# Tuning an antibody against a DUF2442 protein

A glutamine in a loop of the target, a DUF2442 domain-containing protein from Bacteroidales, is touched by both chains of our starting antibody Fv. All structures and binding outcomes here are predictions, with no measurements behind them.

Target: MLKVTDVEYMGDYSLLCQFSDGKKKYVNLEPLLKYPMFAELKDKSLFTQFGLDGTIFWANGADIAPEFLYDKGTDYPPIAASLACSQGDCPPVSMQGRPQCF

Starting antibody: VH: QVQLPESGPRLVKPSETLSLTCSVSGESITASFAVYTWIRQHPGKGLEWIGNIYSTGTTHYSPSLKTRLTISIDTSKNQFYLRLNSATAADTAVYYCARTTVIKNRDGENMVVMGVWGQGTTVTVSS VL: DIVMTQSPLSLPVTPGEPASISCRSSQSVTTSAGISMLDWYLQKPGQSPQLLIYLGSNRASGVPDRFSGSGSGTYFTLKISRVEAEDVGVYYCMQRYRRQLTFGQGTKVEIK

Structure prediction before any mutation:
């Protein structure tokens, strides 16, 4: 069963969600604010008062299916790093192990 | 001023259903961000969450009580209810209803709190 | 299930002295936006619980400045800078990061 295991607030109405399969997805929830259940979350002080119980939920009863977040989210970090390495070499690392892909 | 008087029978026989009413006064039960909650306190013990209900009718229940528990809402009467089937002496407690509300902090930001509690009603489950 | 553990469970105090109560959660109750989903309640003898501190450190309306809350993540502290006789009762922390609300066991504060 897919679950949201961690959530990082990325500003505005965007969240970085970690899932039970280890993937992280960046999700902009602004399009949901037009729906009545989510409209109250336009107030960012309320938007940031979320809990996590298998998925994200808010005090007004709004929640989001993990599958929705997974399907609408974009990969994080972006897959572009792996494409760059298919051309030349190697993922970057911080210190001296940095790949030569650039 | 929101008030949450609890009412219902003070004595319940074992195996019968424990039924309580929380009346919401001073505000519509459909107020924004309002979540209505039942909490109990066994004699000499701490606070235990029972469950909650949103104005939409959505509920969440304590896992230990879920199989016996029904929480419901009647928006036309401005009331919400607790039913706990198959009562035992272990259900003897003071029962509180509570609700969330939105307040402003010192910086003017809206914050959700569970700041409104009823006075509590004692229910004894005994022969 | 998030287990909330308070210490101490019994706190005899002398009026005018400070008091400190800790609350530890079995997992973090603070959002990454820095919002701690952790409240403190006081239940005075014969009364229903009343909110003292919400969201980690915010004093509820009418709560005196001698009460303060602090902490984040898994460890929180309620402090009373100068205990008064009216502060006796049982103090509870509660988390609302999960749908299942859980309370600490309570800390009984009494005048010695």
């Amino acid at each position: 069963m897919l679950k949201v295991t961690d959530v990082e607030y990325m500003g505005d109405y965007s969240l970085l969600c970690q899932f039970s399969d280890g993937k992280k997805k960046y999700v902009n929830l602004e399009p949901l604010l037009k729906y009545p259940m989510f409209a109250e979350l336009k107030d960012k002080s309320l938007f940031t008062q979320f809990g996590l119980d298998g998925t994200i939920f808010w005090a007004n009863g709004a929640d989001i299916a993990p599958e929705f977040l997974y399907d609408k989210g974009t990969d994080y970090p972006p897959i572009a790093a792996s494409l760059a390495c298919s051309q030349g070499d190697c993922p970057p690392v911080s210190m001296q192990g940095r790949p030569q892909c650039f | 001023q929101v008030q949450l008087p609890e009412s219902g029978p003070r004595l319940v026989k074992p195996s019968e259903t424990l039924s309580l009413t929380c009346s919401v006064s001073g505000e519509s039960i459909t107020a924004s961000f309002a979540v209505y909650t039942w909490i109990r306190q066994h004699p000499g013990k701490g606070l235990e969450w029972i469950g909650n209900i949103y104005s939409t009718g959505t509920t969440h229940y304590s896992p230990s009580l879920k199989t016996r528990l029904t929480i419901s809402i009647d928006t036309s009467k401005n009331q919400f209810y607790l039913r706990l089937n198959s009562a035992t002496a272990a259900d003897t407690a003071v029962y509180y209803c509570a609700r969330t509300t939105v307040i402003k902090n010192r910086d003017g930001e809206n914050m959700v709190v569970m700041g409104v509690w009823g006075q509590g009603t004692t229910v004894t489950v005994s022969s | 299930d998030i287990v909330m553990t308070q210490s101490p469970l019994s706190l005899p105090v002398t009026p005018g002295e400070p008091a400190s109560i800790s609350c530890r959660s079995s997992q973090s109750v603070t959002t990454s936006a820095g919002i701690s989903m952790l409240d403190w309640y006081l239940q005075k003898p014969g009364q229903s619980p009343q909110l003292l501190i919400y969201l980690g450190s915010n004093r509820a309306s009418g709560v005196p400045d001698r009460f303060s809350g602090s902490g984040s993540g898994t460890y929180f502290t309620l402090k009373i800078s100068r205990v008064e006789a009216e502060d006796v009762g049982v103090y509870y922390c509660m988390q609302r990061y999960r749908r299942q609300l859980t309370f600490g066991q309570g800390t009984k504060v009494e005048i010695k």

Antibody residues carry VH or VL and are numbered sequentially along each chain; unprefixed residues belong to the target. Each variant is compared with the template, the best design so far.

## 1. VH V35->I, VL T31->I, VL R96->Q

VH V35 (CDR-H1) grazes A59, VL T31 (CDR-L1) packs against F50, and VL R96 (CDR-L3) brushes F57. What do these mutations bring?

Prediction: Affinity falls sharply. The isoleucines pack on A59 and F50, but the glutamine makes no steady contact, and VH N110 loses its backbone hydrogen bond to Q49. Those losses may outweigh the packing.

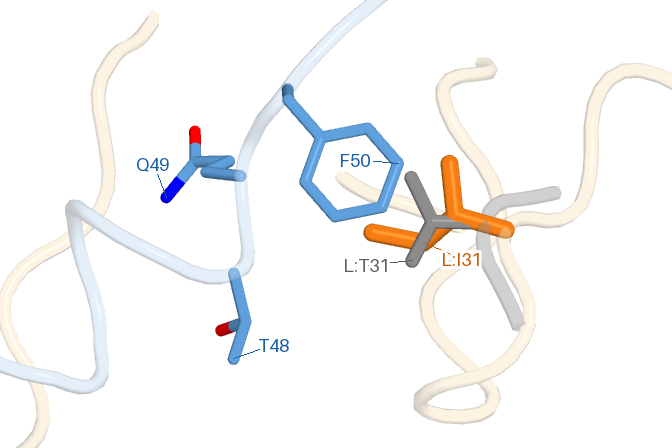
VL T31->I near T48, Q49 and F50, with the old side chain gray, the new orange and target residues blue. The close-ups each come from a single predicted structure, whose polar contacts are dashed; the description keeps to bonds found in a majority of the models.

## 2. VH F33->Y, VL T31->L, VL R99->W

VH F33 (CDR-H1) nestles among E40, L46, A59 and N60, and VL T31 touches F50. VL R99 (CDR-L3) lies against D53 and F57 and forms a salt bridge with D63. Do the substitutes fit?

Prediction: The variant scores far below the template. It has no reliable pose, so contacts cannot explain why, although tryptophan cannot make that salt bridge.

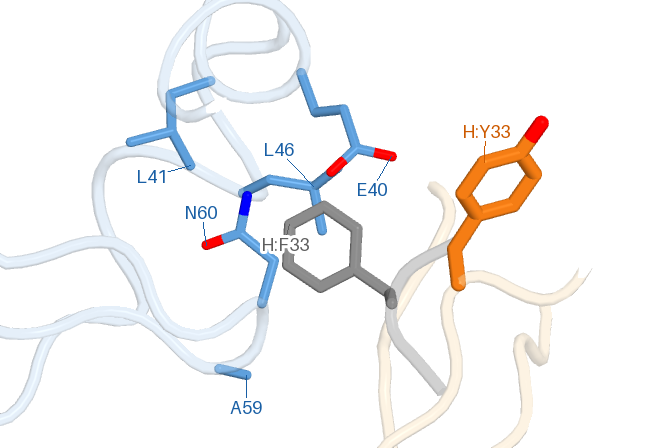
VH F33->Y overlaid on the template's pose, near E40, L46, A59 and N60.

## 3. VH S32->D, VL Y97->M, VL R98->K

VH S32 (CDR-H1) hydrogen-bonds to E40. In CDR-L3, VL Y97 packs on G51 and L52, VL R98 packs on D53, and both hydrogen-bond to L52's backbone. How does the trio fare?

Prediction: Affinity rises, and this becomes the template. Methionine keeps the backbone-to-backbone bond with L52, lysine still touches D53, and aspartate sits beside the like-charged E40. The contacts do not explain the gain.

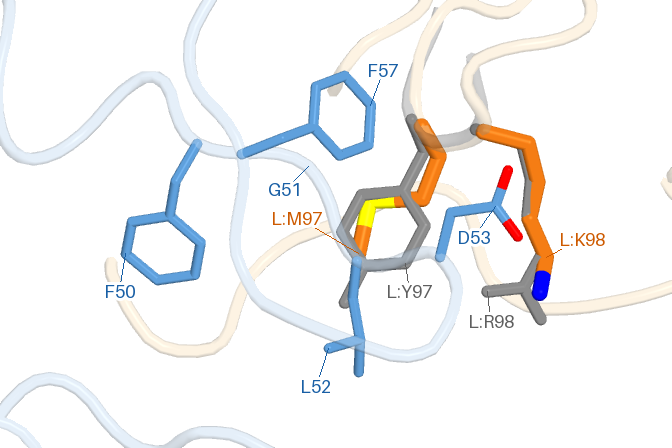
VL Y97->M and VL R98->K beside G51, L52 and D53.

## 4. VH Y54->A, VH N110->D, VL K98->N

VH Y54 (CDR-H2) covers N60 and G61, and VL K98 touches D53. VH N110 (CDR-H3) hydrogen-bonds to D43 and, through its backbone, to S45 and Q49. What follows?

Prediction: Binding is far less likely, by the model. Alanine hardly reaches N60, asparagine stays on D53, and aspartate faces D43 with like charge. Lost packing and repulsion probably contribute.

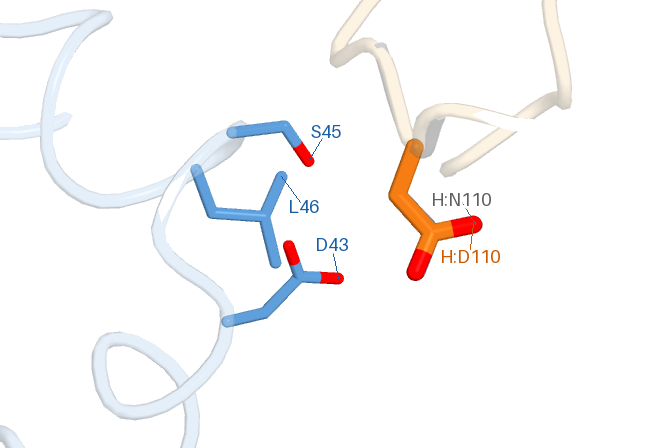
VH N110->D near D43, S45 and L46.

## 5. VH D32->W, VH T56->Y

VH D32 rests against E40, while VH T56 (CDR-H2) skims the target's M37. What do two aromatics do here?

Prediction: The pair is neutral, and the template stays. Tryptophan hydrogen-bonds to E40 and packs on L46; tyrosine packs on M37 and bonds to N60's backbone. There seems to be room, but extra contacts bring no net gain.

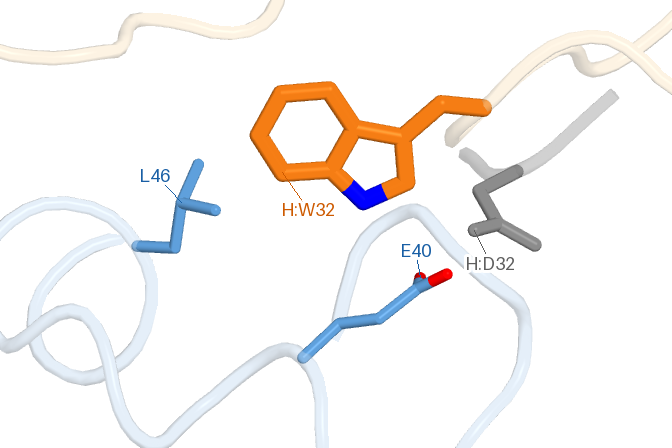
VH D32->W beside E40 and L46.

## 6. VH D32->G, VH E109->S, VL S32->I

VH D32 touches E40, and VH E109 (CDR-H3) touches S45. VL S32 (CDR-L1) hydrogen-bonds to the backbone of V7 and Y9. How does the interface respond?

Prediction: The set is strongly deleterious. Both smaller VH residues nearly lose contact. Isoleucine packs on D6, V7 and E8 without serine's hydrogen bonds, and VL A33 leaves Y9 and T48. Several losses may add up.

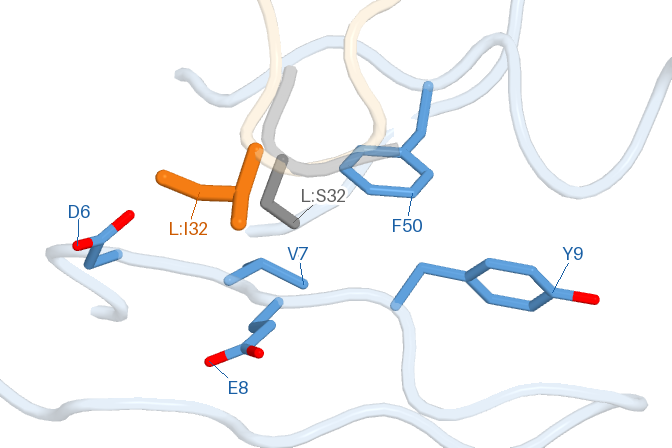
VL S32->I alongside D6, V7, E8 and Y9.

## 7. VL A33->M, VL K98->V

VL A33 (CDR-L1) packs on Y9 and T48, and VL K98 on D53. Do hydrophobic replacements suit these spots?

Prediction: The variant scores below the template. Both keep their partners, and VL R99 even gains a salt bridge with D53. The contacts leave the drop unexplained, though losing a positive charge near D53 may matter.

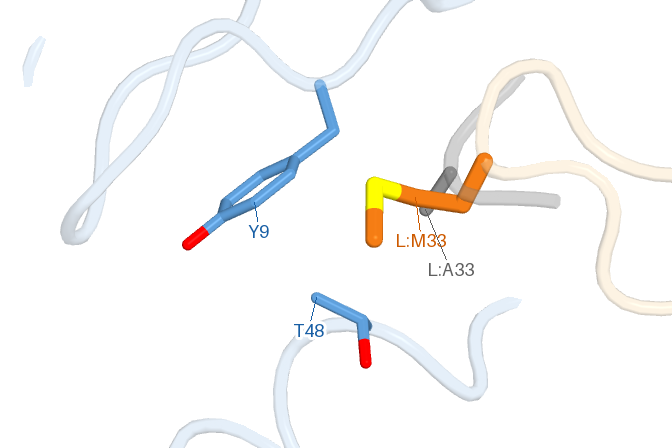
VL A33->M next to Y9 and T48.

## 8. VL M97->V, VL R99->Y

VL M97 pairs backbones with L52, and VL R99 engages D53, F57 and D63. What happens with valine and tyrosine?

Prediction: Affinity drops steeply. No trustworthy pose emerges. Removing arginine's charge is again a suspect, but valine may share responsibility.

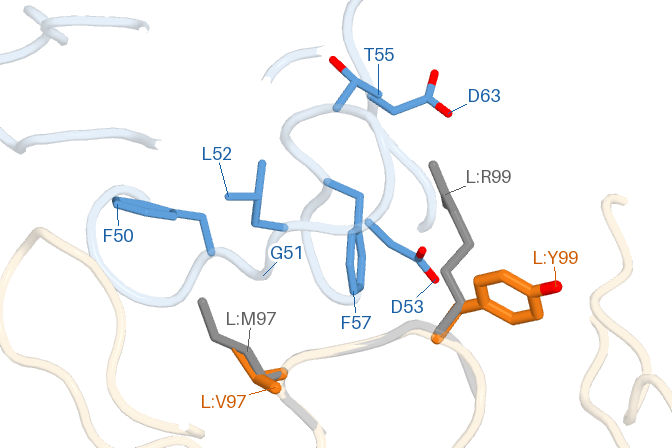
VL M97->V and VL R99->Y overlaid on the template's pose, near L52, D53, F57 and D63.

## 9. VH T56->V, VL L55->W

VH T56 grazes the target's M37, and VL L55 (CDR-L2) packs on Q49. How are these mutations received?

Prediction: Together they are very harmful. Valine makes no steady contact, tryptophan stays on Q49, the pose shifts, and VL A33 loses T48. The large ring may push the partners out of register.

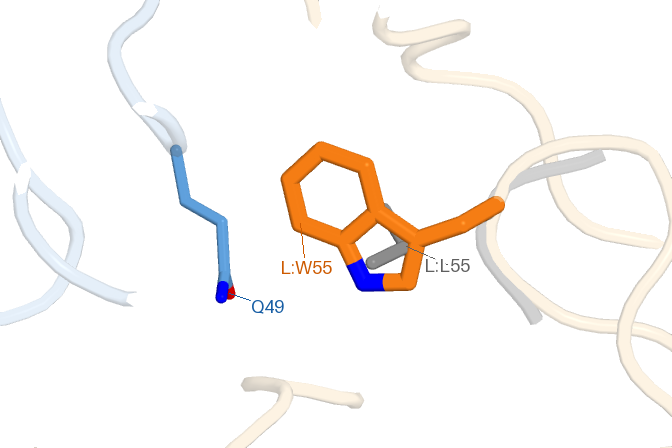
VL L55->W beside Q49.

## 10. VH D32->S, VL T31->V

VH D32 lies by E40, and VL T31 by F50. Where do the original serine and a valine lead?

Prediction: The variant scores above the template and replaces it. Serine regains its hydrogen bond to E40, and valine packs on F50. VH V35 and VH Y54 now pack on A59, while VH V112 leaves it and VL S32 releases V7 and E8. Relieved repulsion could help, as could a nonpolar, threonine-sized neighbor for F50.

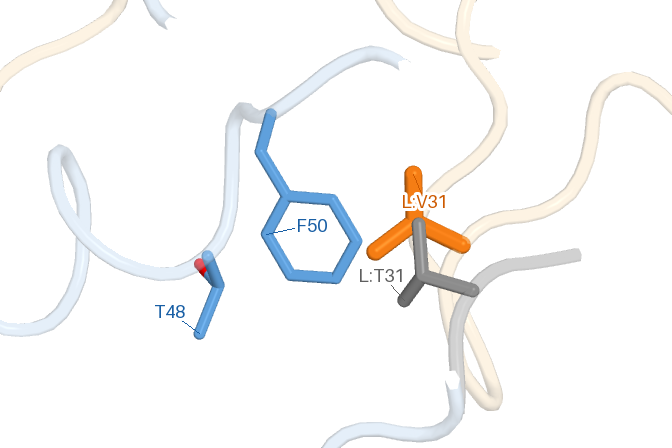
VL T31->V near T48 and F50.

## 11. VH Y54->F, VL R99->Y

VH Y54 spans A59, N60 and G61, while VL R99 pairs with D63. What is the effect of removing a hydroxyl and a charge?

Prediction: The variant ranks far below the template. It docks differently, with phenylalanine on Y9 and T48 and tyrosine on S45. Arginine may help fix the orientation, though the hydroxyl's role is not separable.

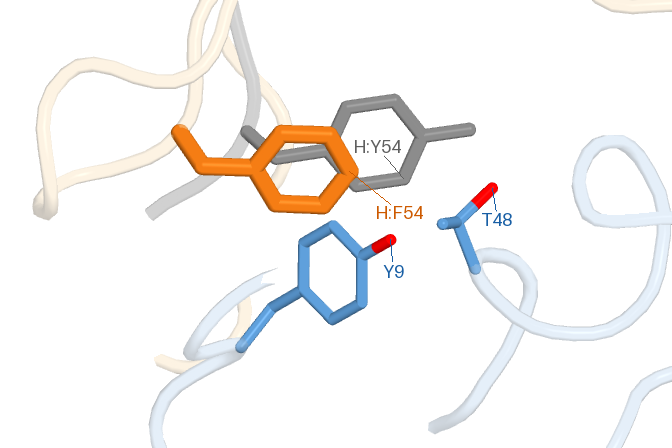
VH Y54->F near Y9 and T48, with the old binder laid onto the new pose.

## 12. VH N110->F, VL R99->L

VH N110 hydrogen-bonds to D43, and VL R99 pairs with D63. Can nonpolar side chains serve here?

Prediction: By the model, binding becomes much less likely. Both keep their backbone bonds and packing, but the links to D43 and D63 vanish and the pose shifts. These aspartates appear to need polar partners.

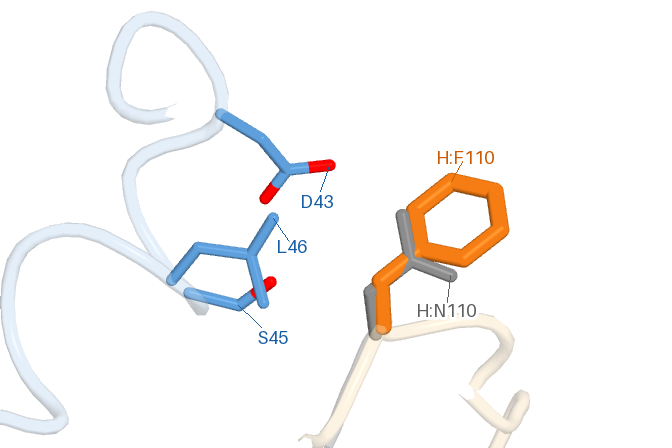
VH N110->F near D43, S45 and L46.

## 13. VL R96->L, VL K98->F

VL R96 only brushes F57, and VL K98 rests on D53. How does a more hydrophobic CDR-L3 perform?

Prediction: Affinity falls a long way. Leucine has no steady contact, phenylalanine stays on D53, and VL M37 loses Q49, although VL S32 gains backbone partners in V7 and Y9. Shedding two positive charges near an acidic patch may be the cost.

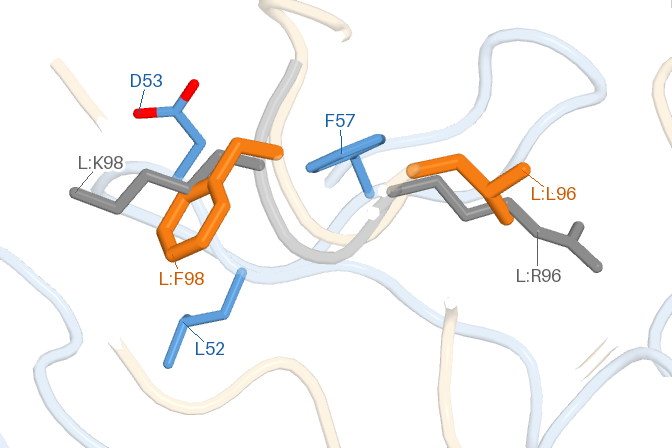
VL R96->L and VL K98->F near L52, D53 and F57.

## 14. VH E109->D, VH V112->M, VL K98->L

VH E109 touches S45, VH V112 (CDR-H3) bonds through its backbone to Q49, and VL K98 touches D53. What comes of this combination?

Prediction: It is highly deleterious. All keep those contacts and methionine reaches A59, but the pose shifts: VH S32 loses its bond to E40, and VH F33 leaves L46 and A59. Methionine may crowd that region, and lysine's charge is gone too.

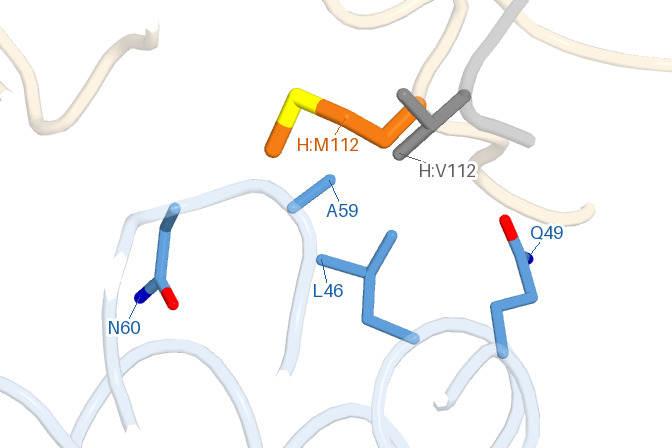
VH V112->M among L46, Q49, A59 and N60.

## What the target wants

The best design is variant 10, carrying VL T31->V, VL Y97->M and VL R98->K. Its predicted affinity is far above the start's, with a confidently modelled interface.

Final sequence: VH: QVQLPESGPRLVKPSETLSLTCSVSGESITASFAVYTWIRQHPGKGLEWIGNIYSTGTTHYSPSLKTRLTISIDTSKNQFYLRLNSATAADTAVYYCARTTVIKNRDGENMVVMGVWGQGTTVTVSS VL: DIVMTQSPLSLPVTPGEPASISCRSSQSVTVSAGISMLDWYLQKPGQSPQLLIYLGSNRASGVPDRFSGSGSGTYFTLKISRVEAEDVGVYYCMQRMKRQLTFGQGTKVEIK

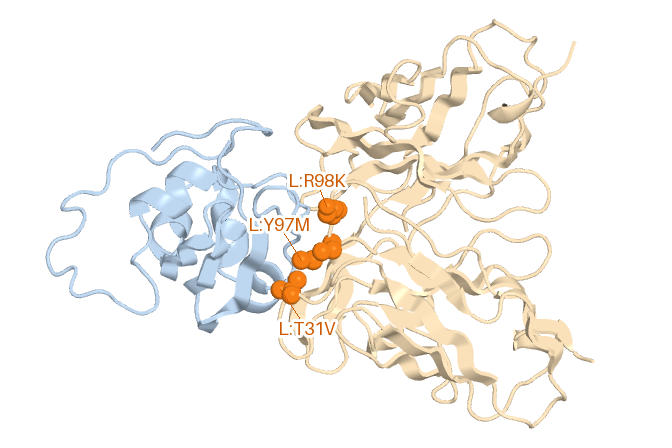
The final complex, with the target pale blue, the binder pale orange and side chains differing from the start as orange spheres.

Since mutations always came in groups, individual roles are inferences. The predictions favor a positive CDR-L3 facing D53 and D63: arginine at VL 99, lysine at VL 98 and probably arginine at VL 96. Every variant removing one of these charges scores lower.

They also favor neutral hydrogen-bond donors opposite other acids, VH N110 for D43 and VH S32 for E40, though the latter position tolerates alternatives. The aromatics VH F33 and VH Y54 cover the surface around A59 and N60, and compact VL V31 meets F50. Backbone bonds from VH N110 and VH V112 to Q49, VL M97 to L52 and VL R99 to D53 complete the interface.

The model argues against hydrophobic replacements facing the aspartates, a negative charge beside D43, and extra bulk around Q49. More contacts alone do not raise predicted affinity.